# Tuning a helical minibinder against a bacterial DUF1569 protein

The target was a bacterial protein containing a DUF1569 domain, and the sequence used may be just one domain of it. The binder was a 71-residue minibinder with two helices joined by a loop.

Target sequence: MRESVFDDGVREGIQRRIARLGPDAQRQFGRMDARQMVCHLADQLRVALGEIAAQPMPGPWMMRHTPVKQFVIDVMPWPKGRVQGPPEAFTTVPAEWARDVATLRDLLERFASHAGDHRWAPHPIFGEMTGPLWGRLTRRHFDHHLKQFGV

Starting binder: MLTKKQEKKLGKILAKMLLAAIEIIKKIEDGSLEGDDVDESLLTPENKKKYKKAKKKYFKFIDELFEEQKQ

Predicted structure:
Amino acid sequence: MRESVFDDGVREGIQRRIARLGPDAQRQFGRMDARQMVCHLADQLRVALGEIAAQPMPGPWMMRHTPVKQFVIDVMPWPKGRVQGPPEAFTTVPAEWARDVATLRDLLERFASHAGDHRWAPHPIFGEMTGPLWGRLTRRHFDHHLKQFGV
Amino acid sequence: MLTKKQEKKLGKILAKMLLAAIEIIKKIEDGSLEGDDVDESLLTPENKKKYKKAKKKYFKFIDELFEEQKQ
């Protein structure tokens, strides 16, 4: 089984990395600052939970279907700082650091509490999603942005 | 946003990468191998060349797309 945020150990490791993050952390690639990145991760979780409705985005149709979908999500190298996500995942504006971080940490735990759910929100690029696939995608997404800030 | 032409080009690049590394990708998906990436040392010499060529095209495509979006 590929690593997923639904695994407690994986999620605990992610939470420890978040705890090392400061509001003035130096980005190593991309355009977001740390405050924007925290809000972006929270919005992505809200999309996954169905709390933000994200519109379908244009893309190769095979990215919505096995085996290309799983390949892109699980294996394909993610370009550093070169690809933008759906605009809905960039909605929340930074407010207060400690509050924004606490919100992100709580959202990650709440997302993980849904691991057994039968129905899941579609992804704007990848279309229909299962829980396991969302969990693995979320792990890679967090890893990507945490690396963006050296943690 | 991708144009229809760009969607088709990206799809072809992804298909070539997938086909060149399909046996390794299957093992990553079923958990037989660890990692978030294809270990190219596990590919045959022929498939390694194909995978590397397609991967280079992928990053070139992404670079060109990024330059197009800089206005």

The site centred on a greasy helical stretch of the target that included Met63, Pro67, Val68, Phe71 and Val75. On either side lay proline-rich loops, Pro58 to Pro60 and Met76 to Val83, with charged residues such as Arg2, Asp74, Arg82 and Arg139 around the rim.

Nothing was measured in a lab: every structure and outcome here was computed. Each trial was built on the best binder up to that point, the working design, and compared with it.

## Phe66→Gly

With Phe66→Gly, predicted binding was comparable to that of the working design. The phenylalanine, on the binder's second helix, had rested against the target's Arg31 and Arg82. Glycine, with no side chain, made no lasting contact, suggesting that this packing contributed little. The mutation was not kept.

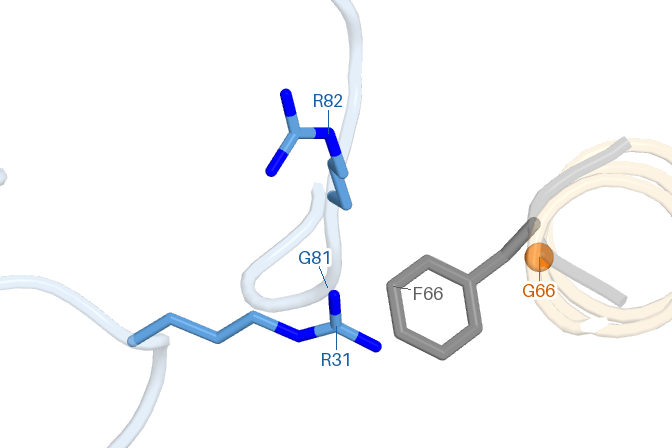
Phe66→Gly near target Arg31 and Arg82, with the old side chain in gray, the new residue in orange and the target's residues in blue. Each close-up shows one of several predicted models, with close polar atoms joined by dashes; the description keeps to bonds found in a majority of the models.

## Asp63→Arg

The Asp63→Arg variant was predicted to bind less tightly and was dropped. The aspartate, also on the second helix, had formed a salt bridge with the target's Arg82. The variant could not be placed reliably on the target, plausibly because an attraction had become a repulsion between positive charges.

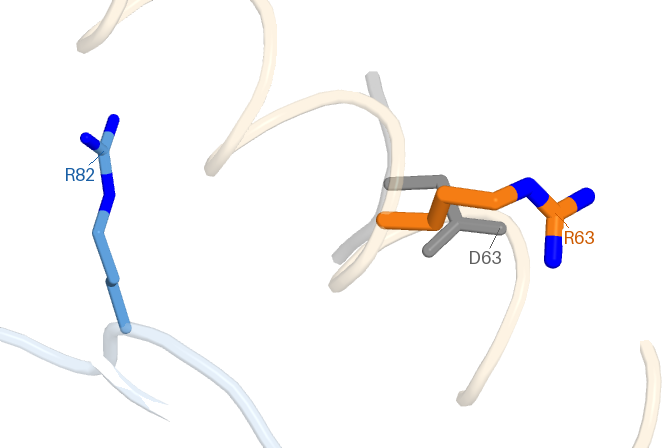
Asp63→Arg beside target Arg82.

## Ile62→Val

Per the model, Ile62→Val probably did not alter affinity. From the second helix, isoleucine had touched the target's Pro79, Arg82 and Val83. Valine, one carbon smaller, held on to Pro79 and Arg82, so reaching Val83 seemed dispensable. The working design kept isoleucine.

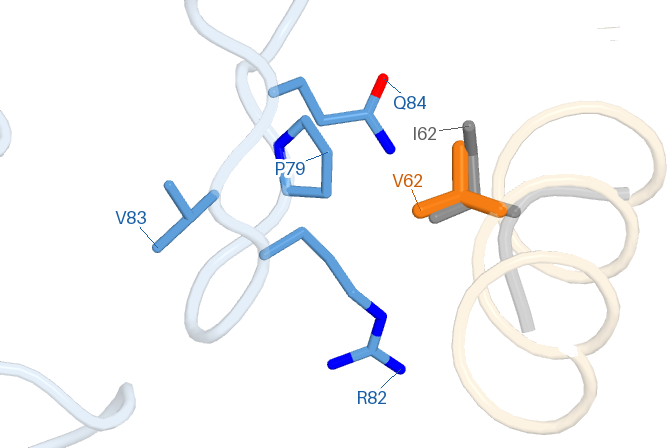
Ile62→Val with target Pro79, Arg82 and Val83.

## Gly11→Asn

The predicted effect of Gly11→Asn was neutral, and it was not adopted. This first-helix glycine had only grazed the target's Pro60 and Met62, whereas asparagine leaned on Pro60 and the binder shifted. Contacts appeared farther along the helix, with target Pro67, Gln70 and Phe71, while the binder's Glu7 lost its hydrogen bond to target Gly59. The gains and losses may have cancelled.

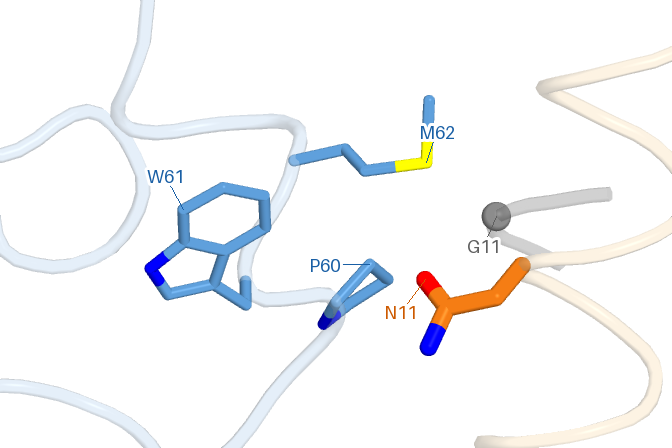
Gly11→Asn near target Pro60 and Met62.

## Ile25→Tyr and Tyr58→Ile

When Ile25→Tyr and Tyr58→Ile were combined, modelled binding held steady. On the first helix, the new tyrosine kept the contact with target Phe71 and added Val75. On the second, the new isoleucine gave up tyrosine's packing against target Met76 and Pro79, merely brushing Met76. One mutation could have masked the other, and neither was retained.

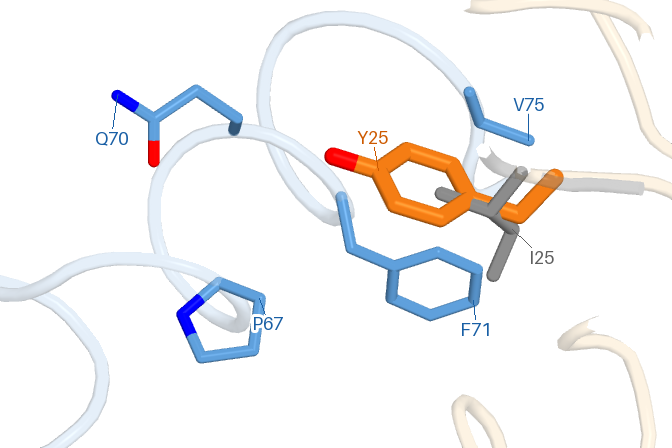
Ile25→Tyr with target Gln70, Phe71 and Val75.

## Leu10→Ile

The Leu10→Ile variant was expected to bind less avidly than the working design. Leucine had sat against the target's Pro60, and with isoleucine no dependable binding arrangement emerged. The two are equally large, but isoleucine branches next to the backbone, which may have suited the first helix or the proline's surface less well. Leucine stayed.

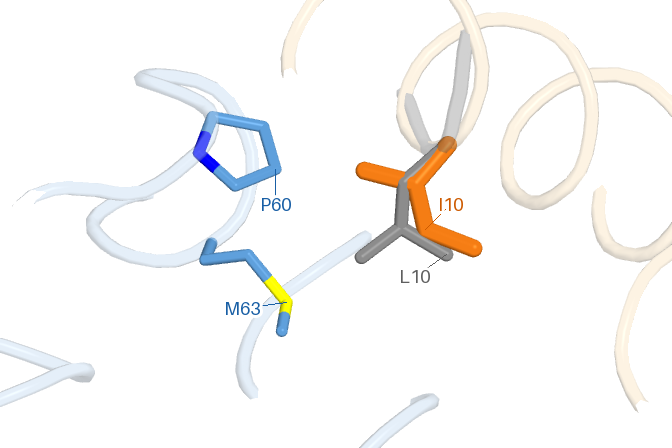
Leu10→Ile near target Pro60 and Met63.

## Met1→Gln

With Met1→Gln, binding was likely to be comparable in the model. The binder's first residue had lain against the target's Pro58, which the more polar glutamine hardly reached. Packing from this terminal loop apparently mattered little, and the working design was unchanged.

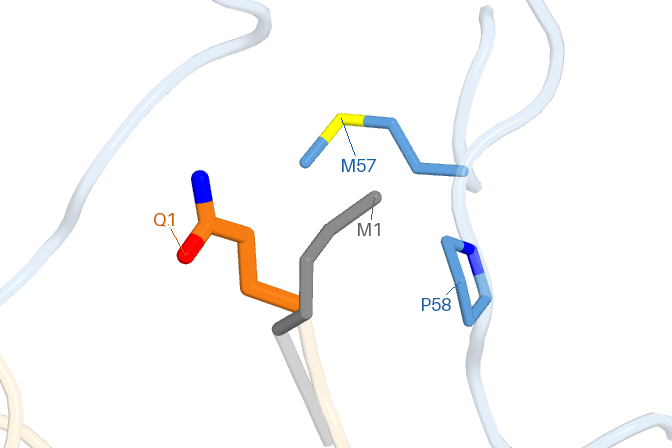
Met1→Gln near target Met57 and Pro58.

## Leu14→Ala

The Leu14→Ala variant bound less tightly in the prediction and was discarded. From the first helix, leucine had reached into a hydrophobic patch formed by the target's Met63, Val68, Val72 and Met76. The variant's position on the target was uncertain, but alanine's lone methyl group would presumably leave much of that patch uncovered.

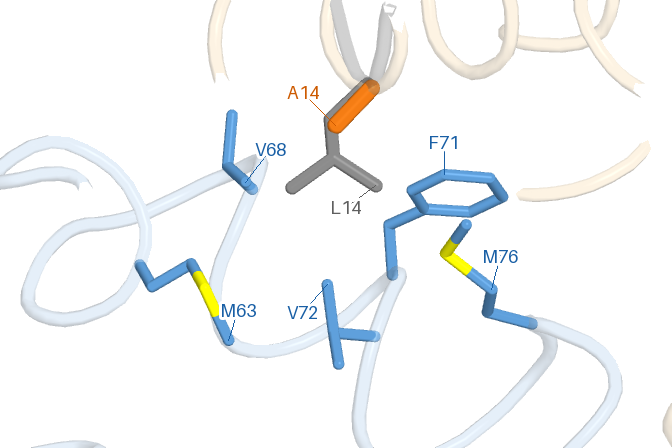
Leu14→Ala, with the variant laid onto the earlier design's pose, among target Met63, Val68, Val72 and Met76.

## Leu2→Val and Leu18→Tyr

Together, Leu2→Val and Leu18→Tyr probably left affinity unaltered, according to the model. Binder position 2 only skimmed the target around Pro58 with either side chain, though neighbouring Met1 lost its hold on that proline. On the first helix, Leu18 had met target Pro67, Val68 and Phe71, and tyrosine retained Pro67 and Phe71. The larger ring seemed to be tolerated in this pairing, but neither mutation went forward.

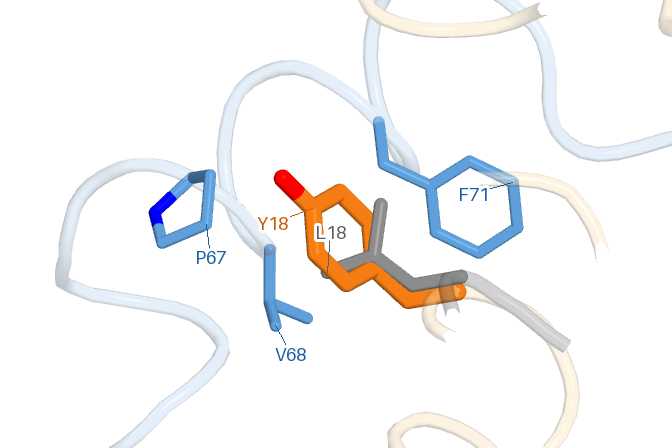
Leu18→Tyr with target Pro67, Val68 and Phe71.

## Glu7→Phe

The computed effect of Glu7→Phe on binding was negative. Near the start of the first helix, glutamate had lain along the target's Pro58 and Gly59 and hydrogen-bonded to the Gly59 backbone. The variant yielded no trustworthy complex, perhaps because a bulky, nonpolar ring suited that stretch of backbone poorly. It was set aside.

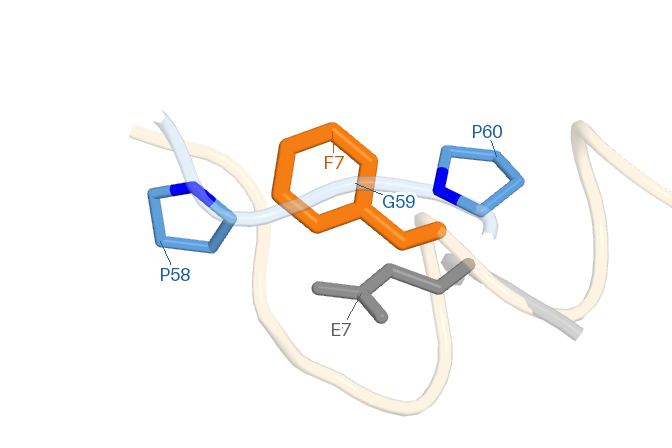
Glu7→Phe beside target Pro58, Gly59 and Pro60.

## Leu18→Ala

With Leu18→Ala, predicted binding improved greatly, and this variant became the working design. Despite its size, alanine still touched the target's Pro67, Val68 and Phe71. Elsewhere, binder Ala21 now met target Phe71, binder Ile28 met target Asp74, and binder Asp36 gained a backbone hydrogen bond to target Arg2, although binder Glu7 let go of target Pro58.

A reasonable reading is that leucine had acted as a spacer, and trimming it let the first helix settle closer to the target.

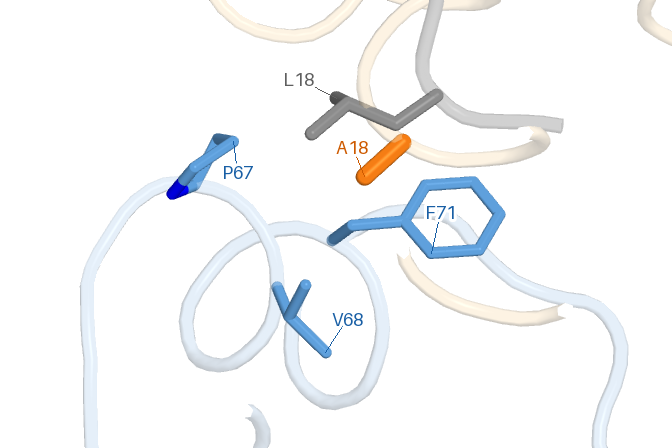
Leu18→Ala with target Pro67, Val68 and Phe71.

## Glu7→Gln

The Glu7→Gln variant was expected to bind about as well as the new working design. Glutamine lay against the target's Gly59 just as glutamate had, and binder Val38 picked up target Arg2. Set beside the phenylalanine result, this suggested that a slender, polar side chain mattered more here than negative charge. Glutamate remained.

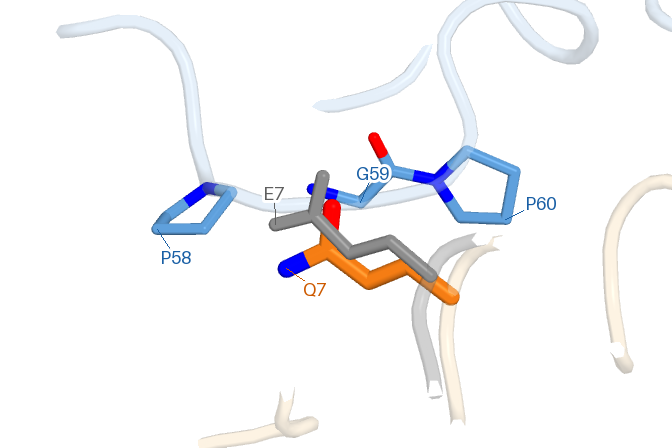
Glu7→Gln beside target Pro58, Gly59 and Pro60.

## Ile25→Phe and Gly35→Phe

With both Ile25→Phe and Gly35→Phe, predicted binding was far poorer, and the pair was rejected. Binder Phe25 spread beyond target Phe71 to Pro67, Gln70 and Val75. In the connecting loop, Gly35 had made a backbone hydrogen bond to target Arg2. Its replacement instead pressed against Arg2, Asp74, Arg139 and Arg140, while binder Asp36 lost its own backbone bond to Arg2.

More contact did not mean a better prediction. Putting a greasy ring among charges, or losing glycine's flexibility, may have been costly, but Phe25 could also have been responsible.

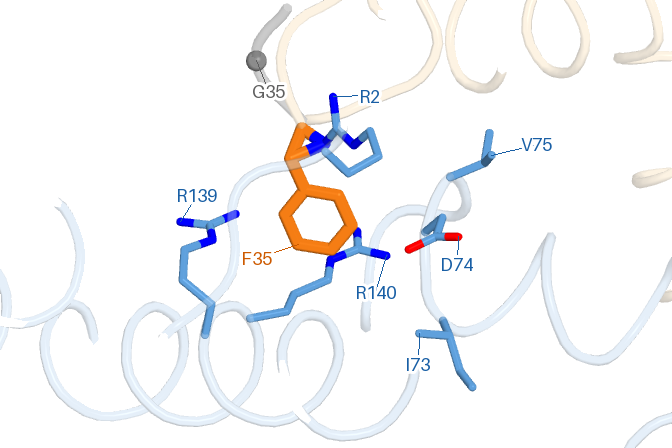
Gly35→Phe among target Arg2, Asp74, Arg139 and Arg140.

## Glu7→Pro and Ala15→Ile

The variant carrying Glu7→Pro and Ala15→Ile was predicted to bind less tightly and was not kept. Proline added target Pro60 to the Gly59 contact. Ala15 had scarcely reached target Val68, whereas isoleucine met Met62, Pro67 and Val68. Farther along the helix, binder Met17 lost target Met76 and binder Ala21 lost target Phe71. Proline might have distorted the helix, or isoleucine might have propped it away from the target; this trial could not separate the two.

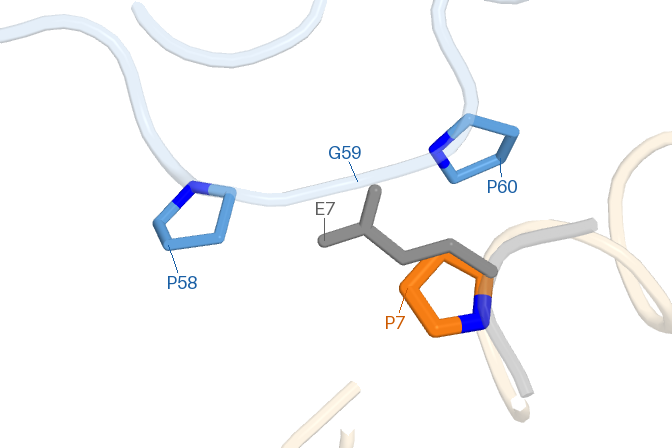
Glu7→Pro beside target Pro58, Gly59 and Pro60.

## Ile28→Val and Val38→Ala

Per the model, Ile28→Val with Val38→Ala probably boosted affinity, and both entered the working design. Late in the first helix, valine kept isoleucine's contact with target Asp74 but no longer reached Arg2. In the loop, alanine largely withdrew from target Val75. Binder Glu34 came up against the like-charged target Glu3, and binder Asp36 lost its backbone bond to target Arg2. These contacts did not explain the gain, and neither mutation could be credited alone.

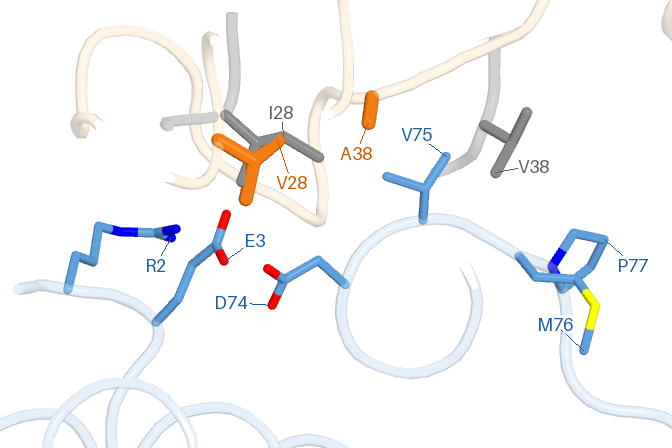
Ile28→Val and Val38→Ala near target Arg2, Asp74 and Val75.

## Ile25→Thr

The predicted effect of Ile25→Thr was positive, so it joined the working design. Isoleucine had touched only the target's Phe71, while the smaller threonine also reached Gln70 and Val75. Binder Asp36 gained contact with target Glu3, and binder Leu14 lost target Val68.

Threonine's methyl and hydroxyl groups may suit this boundary between greasy and polar surface. Wider contact alone seemed an unlikely explanation, since phenylalanine had reached the same residues in a much poorer double mutant.

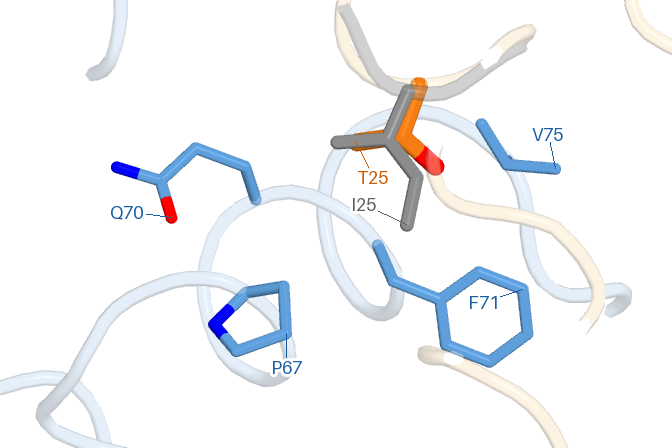
Ile25→Thr with target Gln70, Phe71 and Val75.

## Ala18→Ile

With Ala18→Ile, modelled binding deteriorated sharply, and alanine was retained. Isoleucine touched target Val68 and Phe71 but not Pro67, and the binder shifted. Its Thr25 left target Gln70 and Phe71 for Pro67, which its Ile22 no longer met. This supported the spacer idea: leucine, tyrosine and isoleucine all seemed to deny the helix the close fit that alanine allowed.

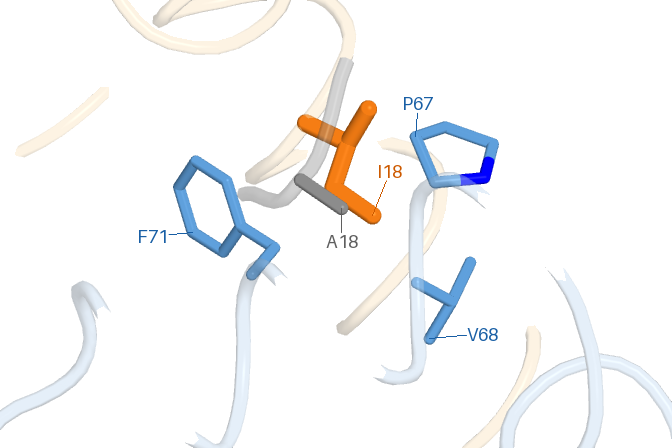
Ala18→Ile with target Pro67, Val68 and Phe71.

## The final design

The best design carried Leu18→Ala, Ile25→Thr, Ile28→Val and Val38→Ala, each a move to a smaller side chain. It was predicted to bind far better than the starting binder, with a confidently modelled interface.

Final binder: MLTKKQEKKLGKILAKMALAAIEITKKVEDGSLEGDDADESLLTPENKKKYKKAKKKYFKFIDELFEEQKQ

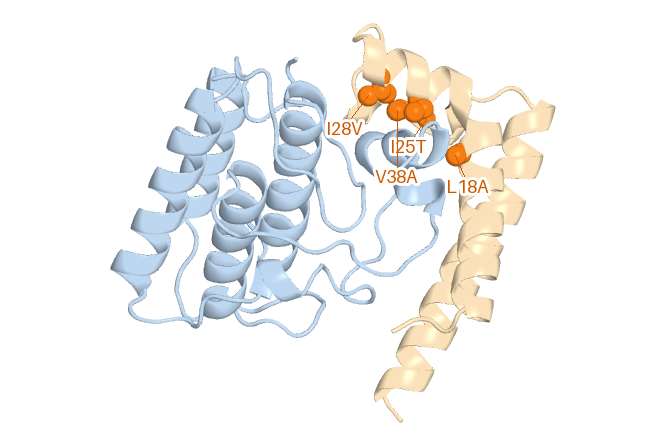
The whole final complex, with the target in pale blue, the binder in pale orange and the side chains that differ from the start as orange spheres.

## What this target wants

The predictions favored a first helix lying close against the target's hydrophobic surface. That meant leucine at binder position 10 against target Pro60, a large hydrophobic side chain at 14 against target Met63 and Met76, and, above all, a small alanine at 18 against target Pro67, Val68 and Phe71. Threonine was preferred at 25, and the smaller Val28 and Ala38 were favored as a pair. Position 7 accepted either glutamate or glutamine beside target Gly59.

In the final model, the binder's Met17, Ala21 and Tyr51 also surrounded target Phe71, while its Tyr58, Phe59 and Ile62 covered the target loop around Pro79. Binder Glu34 and Asp36 formed salt bridges with target Arg2 and Arg139, respectively. Positions 1, 11, 62 and 66 tolerated the substitutions tried.

The predictions argued against bulk at binder position 18, isoleucine at 10, alanine at 14, phenylalanine at 7, and arginine at 63 near target Arg82. They also disfavored Phe25 with Phe35 and Pro7 with Ile15, though only as pairs. Overall, they rewarded a snug fit more than larger side chains or extra contacts.